# Design review: a minibinder for a response regulatory domain-containing protein

The target was a response regulatory domain-containing protein from Alphaproteobacteria.

Target sequence: MSDFFVVGPDQIVAQDLADAIRANEQQARVTVFRSPQEAIEALDALQPMAVILHREPEGFANTALGKLLAAGAVPHGFLSMSERDDREFVLASPFTEATVEELLRGLLGQGIGAGGDPRVGTGPETLEPLHQPE

Starting binder: MSFKDKETLEEIEKLLDKISKEKDSDDEGFTIYINDLKKKIRAIIYLPKKDEKKIKEYLKSAKKSIKRFLDVYEKYRDIFEKILNKLNKIQ

Predicted structure:
Amino acid sequence: MSDFFVVGPDQIVAQDLADAIRANEQQARVTVFRSPQEAIEALDALQPMAVILHREPEGFANTALGKLLAAGAVPHGFLSMSERDDREFVLASPFTEATVEELLRGLLGQGIGAGGDPRVGTGPETLEPLHQPE
Amino acid sequence: MSFKDKETLEEIEKLLDKISKEKDSDDEGFTIYINDLKKKIRAIIYLPKKDEKKIKEYLKSAKKSIKRFLDVYEKYRDIFEKILNKLNKIQ
């Protein structure tokens, strides 16, 4: 069983994203948090394999959640509000099951794409201790 | 997608634009949701026919998100029920 967090202010979009994650990872347990604070409180207990944040990536590394995810080497990506976004580990809005699959592959499975160094604010993952995918 | 389907989608987009201009902030998520739904509708209208699989996914996603909206928000229920009915007729 694999735990995923979705963190975002809108419950509807967050649940749609959770469904797309489950469609790609049938063993996934997705927990939706409406605030970073709620996600922080759960990190100790649930140890997610990845976190997807419904916000722009700018400034996130300096937030409390961003620092905790980096310290724990937890892979994370973003759901941007931009309709076109080709930044690494950033999902454009709107998304599909296919674009979520690509994001998850990058966060979980690929670590190999750039020689095993994290570029999304996560360290090497136990599952895929390699660099971000494309 | 038929010409009538495109007209229906354009009507939906206009309704969503009208809603997004009304100042109603139950919470931050309402504005985010409306904009997300508008993007799905625009994608369905403007994506090329070769992307039919993606278009169908956005249509499915839009219907699903409206059903969730109806569970969460009481305001605009009549409008969103009409939008869902219109989307259910599109294929």
């Amino acid at each position: 069983m694999s735990d995923f967090f979705v963190v975002g202010p809108d419950q509807i979009v967050a649940q749609d994203l959770a469904d797309a994650i489950r469609a790609n990872e049938q063993q996934a347990r997705v927990t939706v948090f409406r605030s970073p604070q709620e996600a922080i409180e759960a990190l100790d207990a649930l140890q997610p394999m990845a976190v997807i944040l419904h916000r722009e990536p700018e400034g996130f590394a300096n937030t409390a959640l961003g620092k905790l995810l980096a310290a724990g080497a937890v892979p994370h990506g973003f759901l941007s509000m931009s309709e076109r976004d080709d930044r690494e580990f950033v999902l454009a809005s709107p998304f599909t099951e296919a674009t979520v699959e690509e994001l998850l592959r990058g966060l979980l499975g690929q670590g190999i794409g750039a020689g095993g160094d994290p570029r999304v604010g996560t360290g090497p993952e136990t599952l895929e201790p390699l660099h971000q995918p494309e | 997608m038929s010409f009538k389907d495109k007209e229906t989608l354009e009507e939906i987009e206009k309704l969503l634009d009208k809603i997004s201009k009304e100042k109603d902030s139950d919470d931050e998520g309402f504005t985010i949701y409306i904009n997300d739904l508008k993007k799905k509708i625009r994608a369905i209208i403007y994506l090329p026919k070769k992307d039919e699989k993606k278009i169908k996914e956005y249509l499915k996603s839009a219907k699903k998100s409206i059903k969730r909206f109806l569970d969460v928000y009481e305001k605009y229920r009549d409008i969103f029920e009409k939008i869902l009915n219109k989307l259910n007729k599109i294929q």

All structures and binding outcomes here were predicted by computation, and none was measured.

## Y33Q, K40L and S65R

The candidate carrying Y33Q, K40L and S65R ranked far worse than the starting binder, which remained the reference, or best design so far. On binder helix 2, Y33 had rested against target I12, and K40 had formed a salt bridge with target D16. The swaps removed that ring and charge, and lengthened a small side chain on helix 3. No reliable complex emerged to show which mattered.

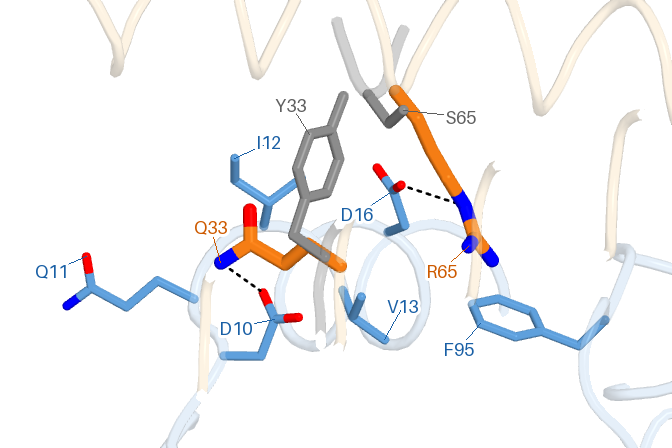
Y33Q and S65R near target I12 and D16, with old side chains gray, new ones orange and target residues blue. The close-ups each come from a single predicted structure, whose polar contacts are dashed; the text goes by what most predictions agree on, which may be fewer bonds.

## D27N, K60E and K64F

With D27N, K60E and K64F, the binder came out far behind in the prediction, and its placement was uncertain. Its loop residue D27 had only grazed target R34, while K60 had no lasting partner. Phenylalanine could not replace K64's salt bridge to target D19, and a less positive helix 3 may have suited this acidic surface poorly.

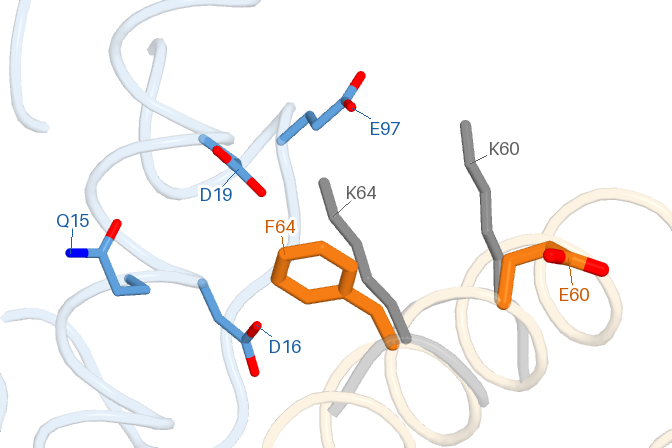
K64F and K60E overlaid on the earlier pose, near target D16, D19 and E97.

## G29S, Y33F and D36F

Together, G29S, Y33F and D36F were predicted to bind far better, and this candidate became the reference. All lay on binder helix 2. Where glycine had hardly reached the target, S29 hydrogen-bonded to target D10 and the P9 backbone. F33 still covered target I12 without tyrosine's hydroxyl.

Binder D36 had lain against target V13, a poor partner for a charge, whereas F36 spread across V13, S93, P94 and F95. On helix 3, binder S61 gained a hydrogen bond to target D16, though R68 lost its bridge there. Better nonpolar burial and the new hydrogen bonds plausibly helped, but no swap was tested alone.

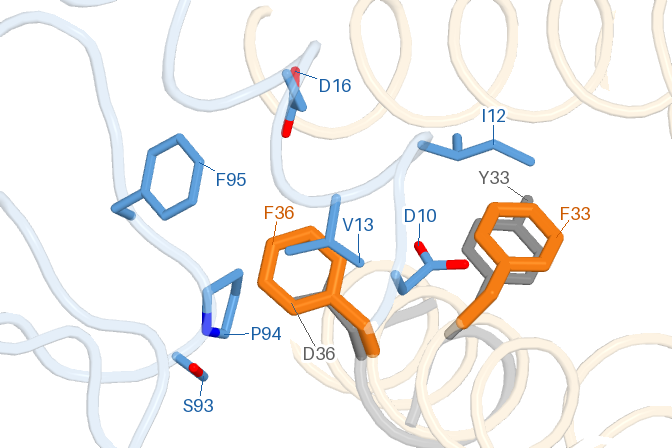
D36F and Y33F among target I12, V13, S93, P94 and F95.

## S61E, S65G and K89S

S61E, S65G and K89S ranked far worse, leaving no dependable pose. Binder S61 had hydrogen-bonded to target D16, which a glutamate would probably repel. Glycine at 65 may also have loosened helix 3 beside target I12. K89, on helix 4, had made no steady contact.

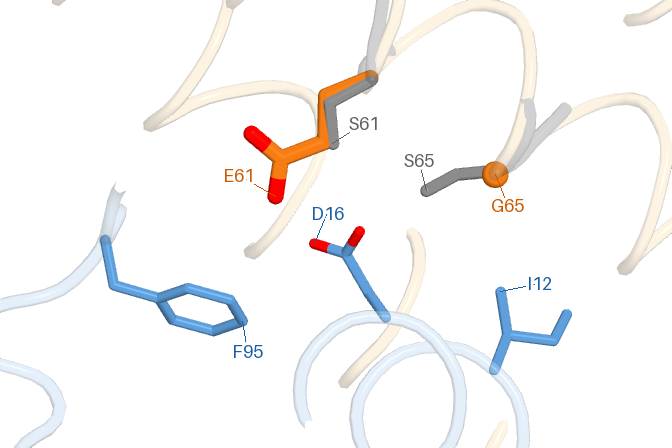
S61E and S65G overlaid on the earlier pose, beside target I12, D16 and F95.

## F33V, E57Q and F69W

The prediction put F33V, E57Q and F69W far behind the reference, without a convincing complex. Binder F33 and F69 had both leaned on target I12, so shrinking one and enlarging the other may have spoiled that fit. E57Q removed a like charge near target E97, but any benefit was hidden.

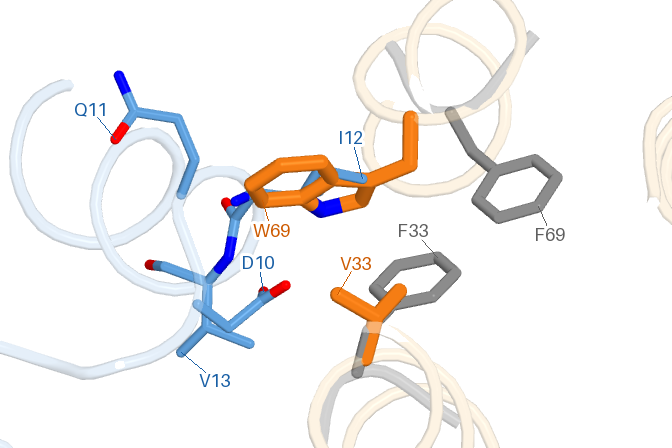
F69W and F33V overlaid on the earlier pose, around target I12 and V13.

## I32N, F33W and K39V

A candidate with I32N, F33W and K39V ranked far worse and could not be placed reliably. Binder I32 had covered target P9, D10 and M81, while K39 had hydrogen-bonded to the M81 backbone. A polar residue at 32 or an oversized ring against target I12 could have contributed; valine's part was unclear.

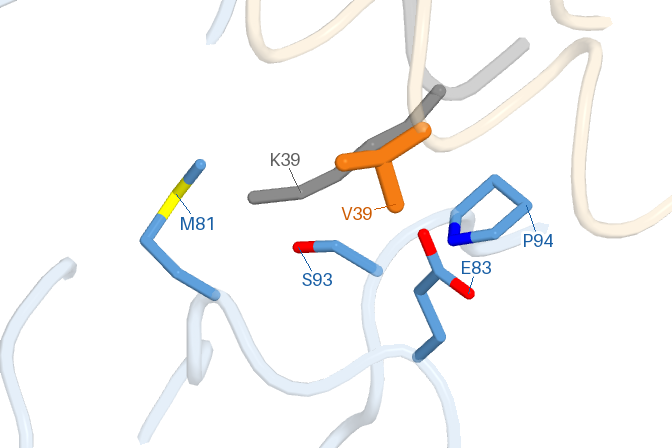
K39V beside target M81, E83, S93 and P94.

## K40L, Y58F and R68Y

Combining K40L, Y58F and R68Y gave a design predicted to bind far worse, with an unresolved pose. Binder K40 and R68 had paired with target D16 and D19, respectively, and neutral replacements could not form those salt bridges. Y58F also removed the hydroxyl that had bonded to the target's P94 backbone, although the lost charges seemed the likelier cost.

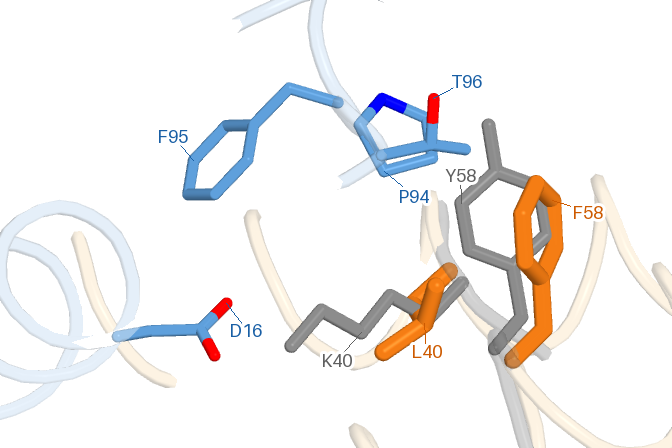
Y58F and K40L overlaid on the earlier pose, near target D16, P94 and T96.

## F33L, E57D and R68E

F33L, E57D and R68E came out far behind, and the prediction settled on no trustworthy arrangement. R68E turned the binder's attraction to target D19 into probable repulsion. Leucine also gave up the flat ring against target I12, while aspartate retained a negative charge at the position facing target E97.

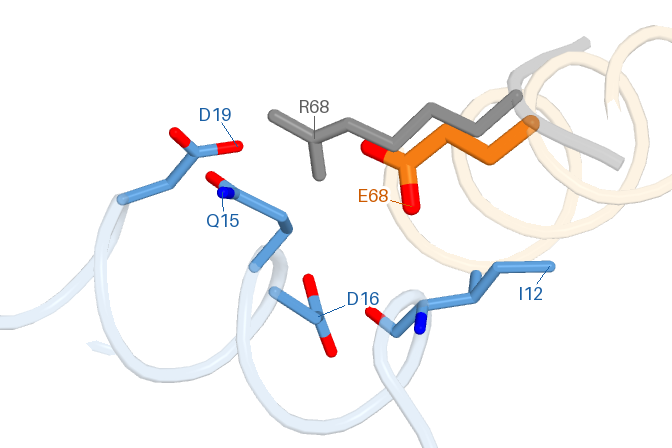
R68E overlaid on the earlier pose, facing target I12, Q15, D16 and D19.

## S29Y, K39H and K40Y

After S29Y, K39H and K40Y, the binder ranked far worse and lacked a credible pose. Rings replaced its small hydrogen-bonding partner for target D10 and its flexible lysines near target E83 and D16. Crowding along helix 2 and loss of the D16 salt bridge were both possible causes.

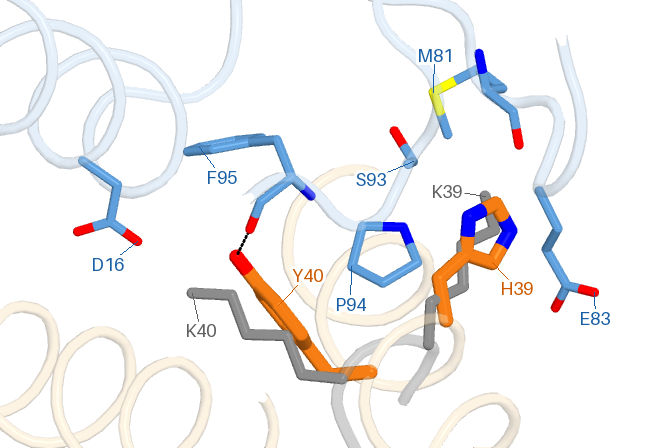
K39H and K40Y near target D16, M81, E83 and P94.

## F33W, E57N and K64R

The F33W, E57N and K64R candidate was predicted to bind far worse, with no reliable geometry. Arginine preserved the charge facing target D19, so suspicion fell more on tryptophan crowding target I12, or on asparagine disturbing the contacts binder E57 had made with target T96 and E97.

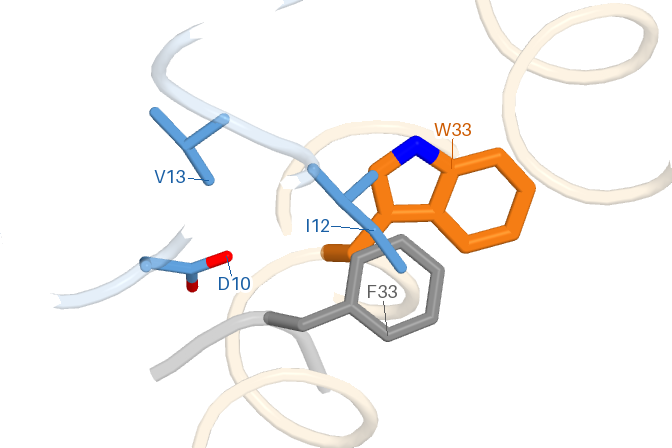
F33W beside target D10, I12 and V13.

## F30Q, S65I and K82E

F30Q, S65I and K82E ranked better and were carried into the reference. Binder S65 had only brushed target I12 and D16, whereas I65 sat against both, although R68 lost touch with target Q15. Isoleucine plausibly filled spare room beside the nonpolar I12. Binder positions 30 and 82 had no steady contacts before or after, but indirect contributions remained possible.

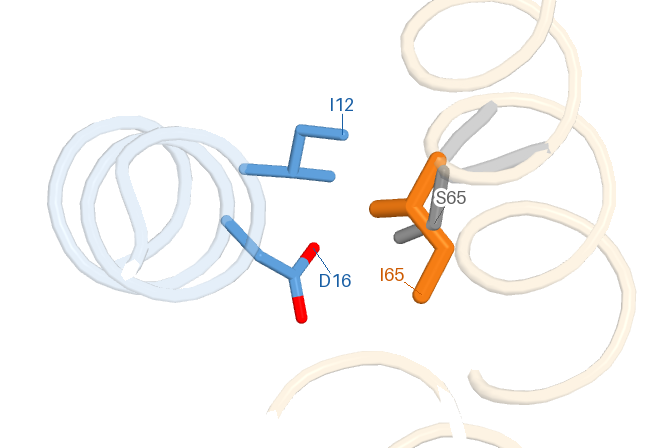
S65I beside target I12 and D16, with the old binder overlaid on the new pose.

## S29T, K40L and A43L

With S29T, K40L and A43L, the candidate fell far behind in the prediction and had no clear placement. Leucine again removed the binder's salt bridge to target D16. The other swaps added bulk beside target D10 and P94, so the lost charge was a recurring suspect rather than an isolated cause.

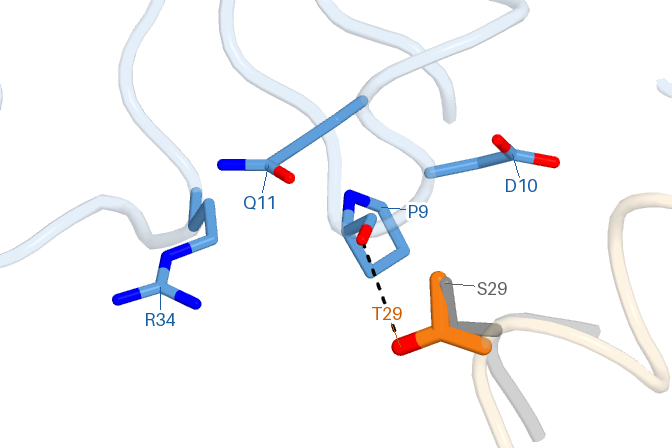
S29T near target P9, D10, Q11 and R34.

## S29P, F33A and E57Y

S29P, F33A and E57Y ranked worse than the reference. Binder P29 still touched target D10, and Y57 still met target T96 and E97, but the hydrogen bonds to D10 and the E97 backbone disappeared. A33 offered target I12 a smaller surface. Those losses apparently outweighed any relief of repulsion near E97.

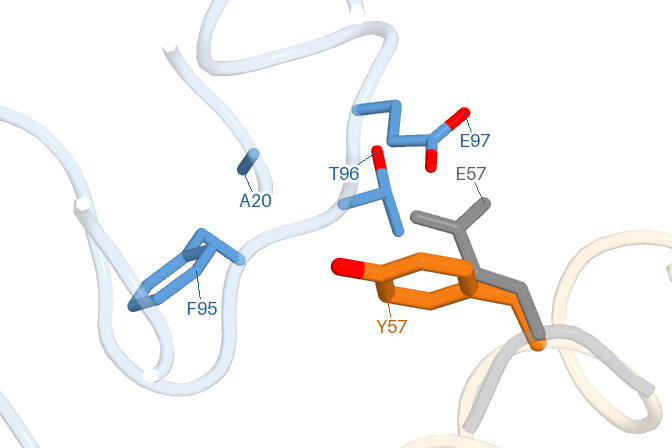
E57Y beside target F95, T96 and E97.

## K39Y, K40L and E57R

Predicted binding was far worse with K39Y, K40L and E57R, and the complex was poorly defined. Arginine at binder position 57 might have complemented target E97, but it did not rescue a candidate lacking the lysines that had reached target D16 and the M81 backbone.

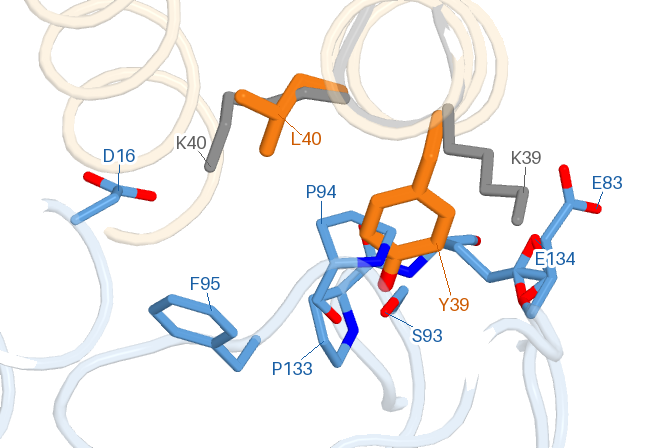
K39Y and K40L overlaid on the earlier pose, near target D16, E83 and P94.

## K23S, N35E and Y58L

K23S, N35E and Y58L came out ahead in the prediction, making this the new reference. Binder L58 kept tyrosine's packing against target P94 and T96 with less bulk, E35 skimmed target M81, and loop residue S23 had no steady partner.

Elsewhere, binder K39 and R42 gained salt bridges to target E83, while S61 lost its hydrogen bond to target D16. The smaller leucine may have let the helices settle differently, though its effect was not isolated.

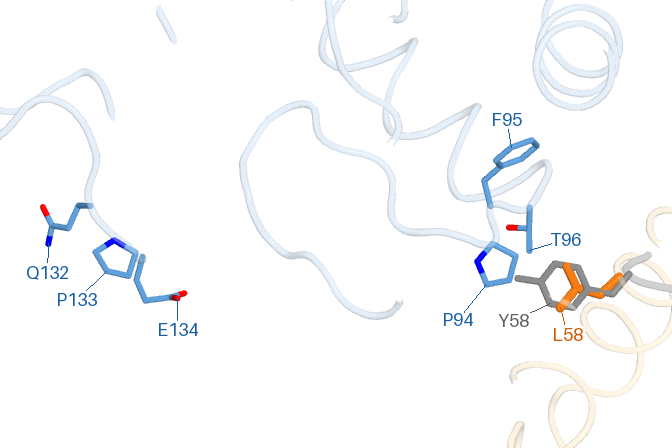
Y58L against target P94, F95 and T96.

## K39G, L70I and D71K

K39G, L70I and D71K left the ranking about level and were not kept. Glycine gave up binder K39's bonds to target M81 and E83, while positions 70 and 71 stayed off the interface. New packing of binder F36 on target D16 and binder Y73 on target I12 may have compensated. K39 appeared less essential than its contacts suggested.

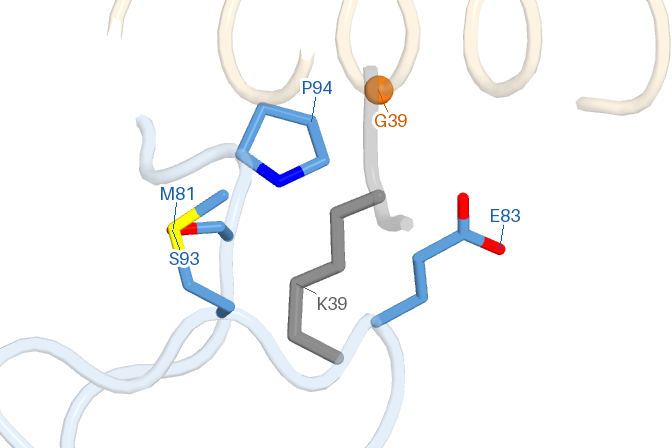
K39G beside target M81, E83, S93 and P94.

## L16I, I19L and K49D

The candidate with L16I, I19L and K49D was predicted to bind about as well as the reference, which stayed in place. These binder positions, in helix 1 and a loop, never steadily met the target. Binder S61 regained its hydrogen bond to target D16 without evident benefit.

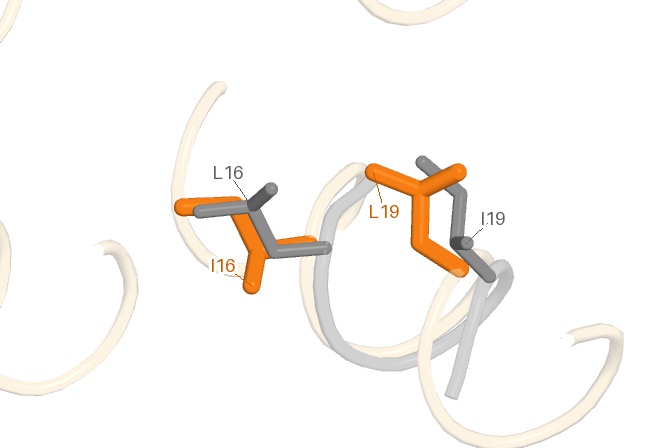
L16I and I19L, with the old binder overlaid on the new pose and no target residue close enough to draw.

## E28Q, F33S and E57D

E28Q, F33S and E57D ranked far worse. Binder S33 gained hydrogen bonds to target D10 and still touched I12, while D57 kept glutamate's contacts. However, binder Q28 and I32 no longer met target P9, and packing against target D10 and M81 also thinned. New polar bonds apparently could not replace an aromatic surface and the surrounding fit.

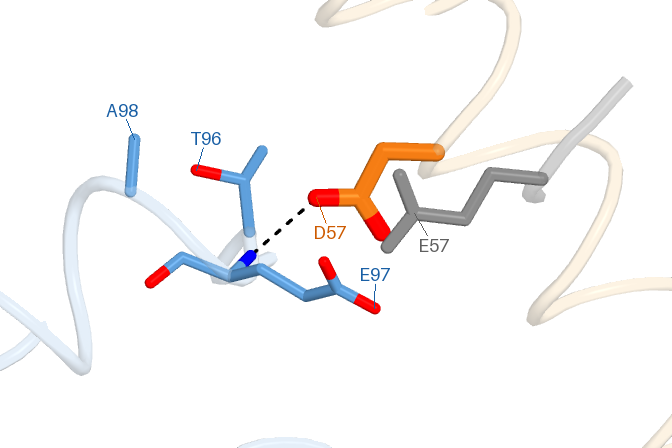
E57D near target T96, E97 and A98.

## S29H, I32W and R68K

S29H, I32W and R68K landed far behind in the prediction. Binder H29 bonded to the target's P9 backbone instead of D10, and W32 also left D10, lying against P9, H54 and M81. K68 preserved the salt bridge to target D19, so added bulk and lost contact around D10 seemed the likelier problem.

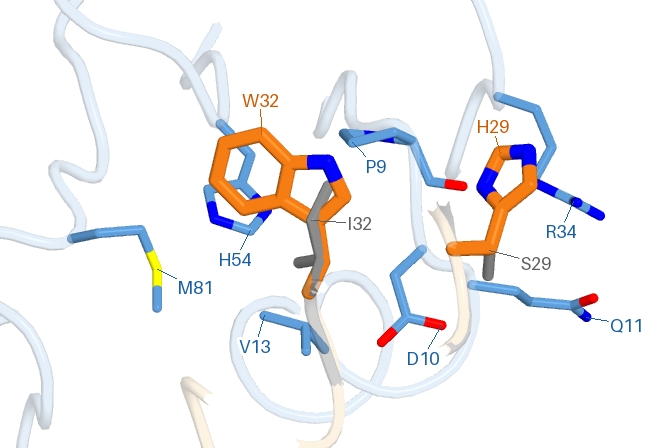
I32W and S29H among target P9, D10, H54 and M81.

## The resulting design

The best design carried K23S, G29S, F30Q, Y33F, N35E, D36F, Y58L, S65I and K82E. It ranked far better than the start and had a confidently predicted interface.

Final binder: MSFKDKETLEEIEKLLDKISKESDSDDESQTIFIEFLKKKIRAIIYLPKKDEKKIKELLKSAKKIIKRFLDVYEKYRDIFEEILNKLNKIQ

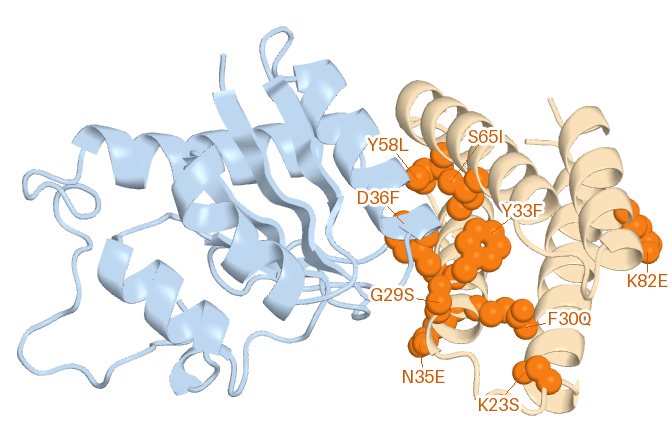
The final complex, with the target pale blue, the binder pale orange and side chains changed from the start as orange spheres.

## What the predictions favored

The predictions favored a nonpolar center on binder helices 2 and 3: F33, I65 and F69 around target I12, F36 against target V13 and F95, I32 on target P9, and L58 on target P94 and T96. At the edges, they favored a small hydrogen-bonding side chain at binder position 29 for target D10, and positive charges opposite the target's acids: K40 for D16, K64 and R68 for D19, and R42 for E83. Binder K39 was dispensable in one combination, while no candidate replacing E57 improved, despite the nearby like charge.

Because swaps came in groups, the warnings were inferences. The predictions disfavored candidates that removed binder K40, neutralized or reversed the charges facing target D19, placed an acid beside target D16, enlarged binder positions 29 and 32, or traded F33 for tryptophan or a smaller side chain.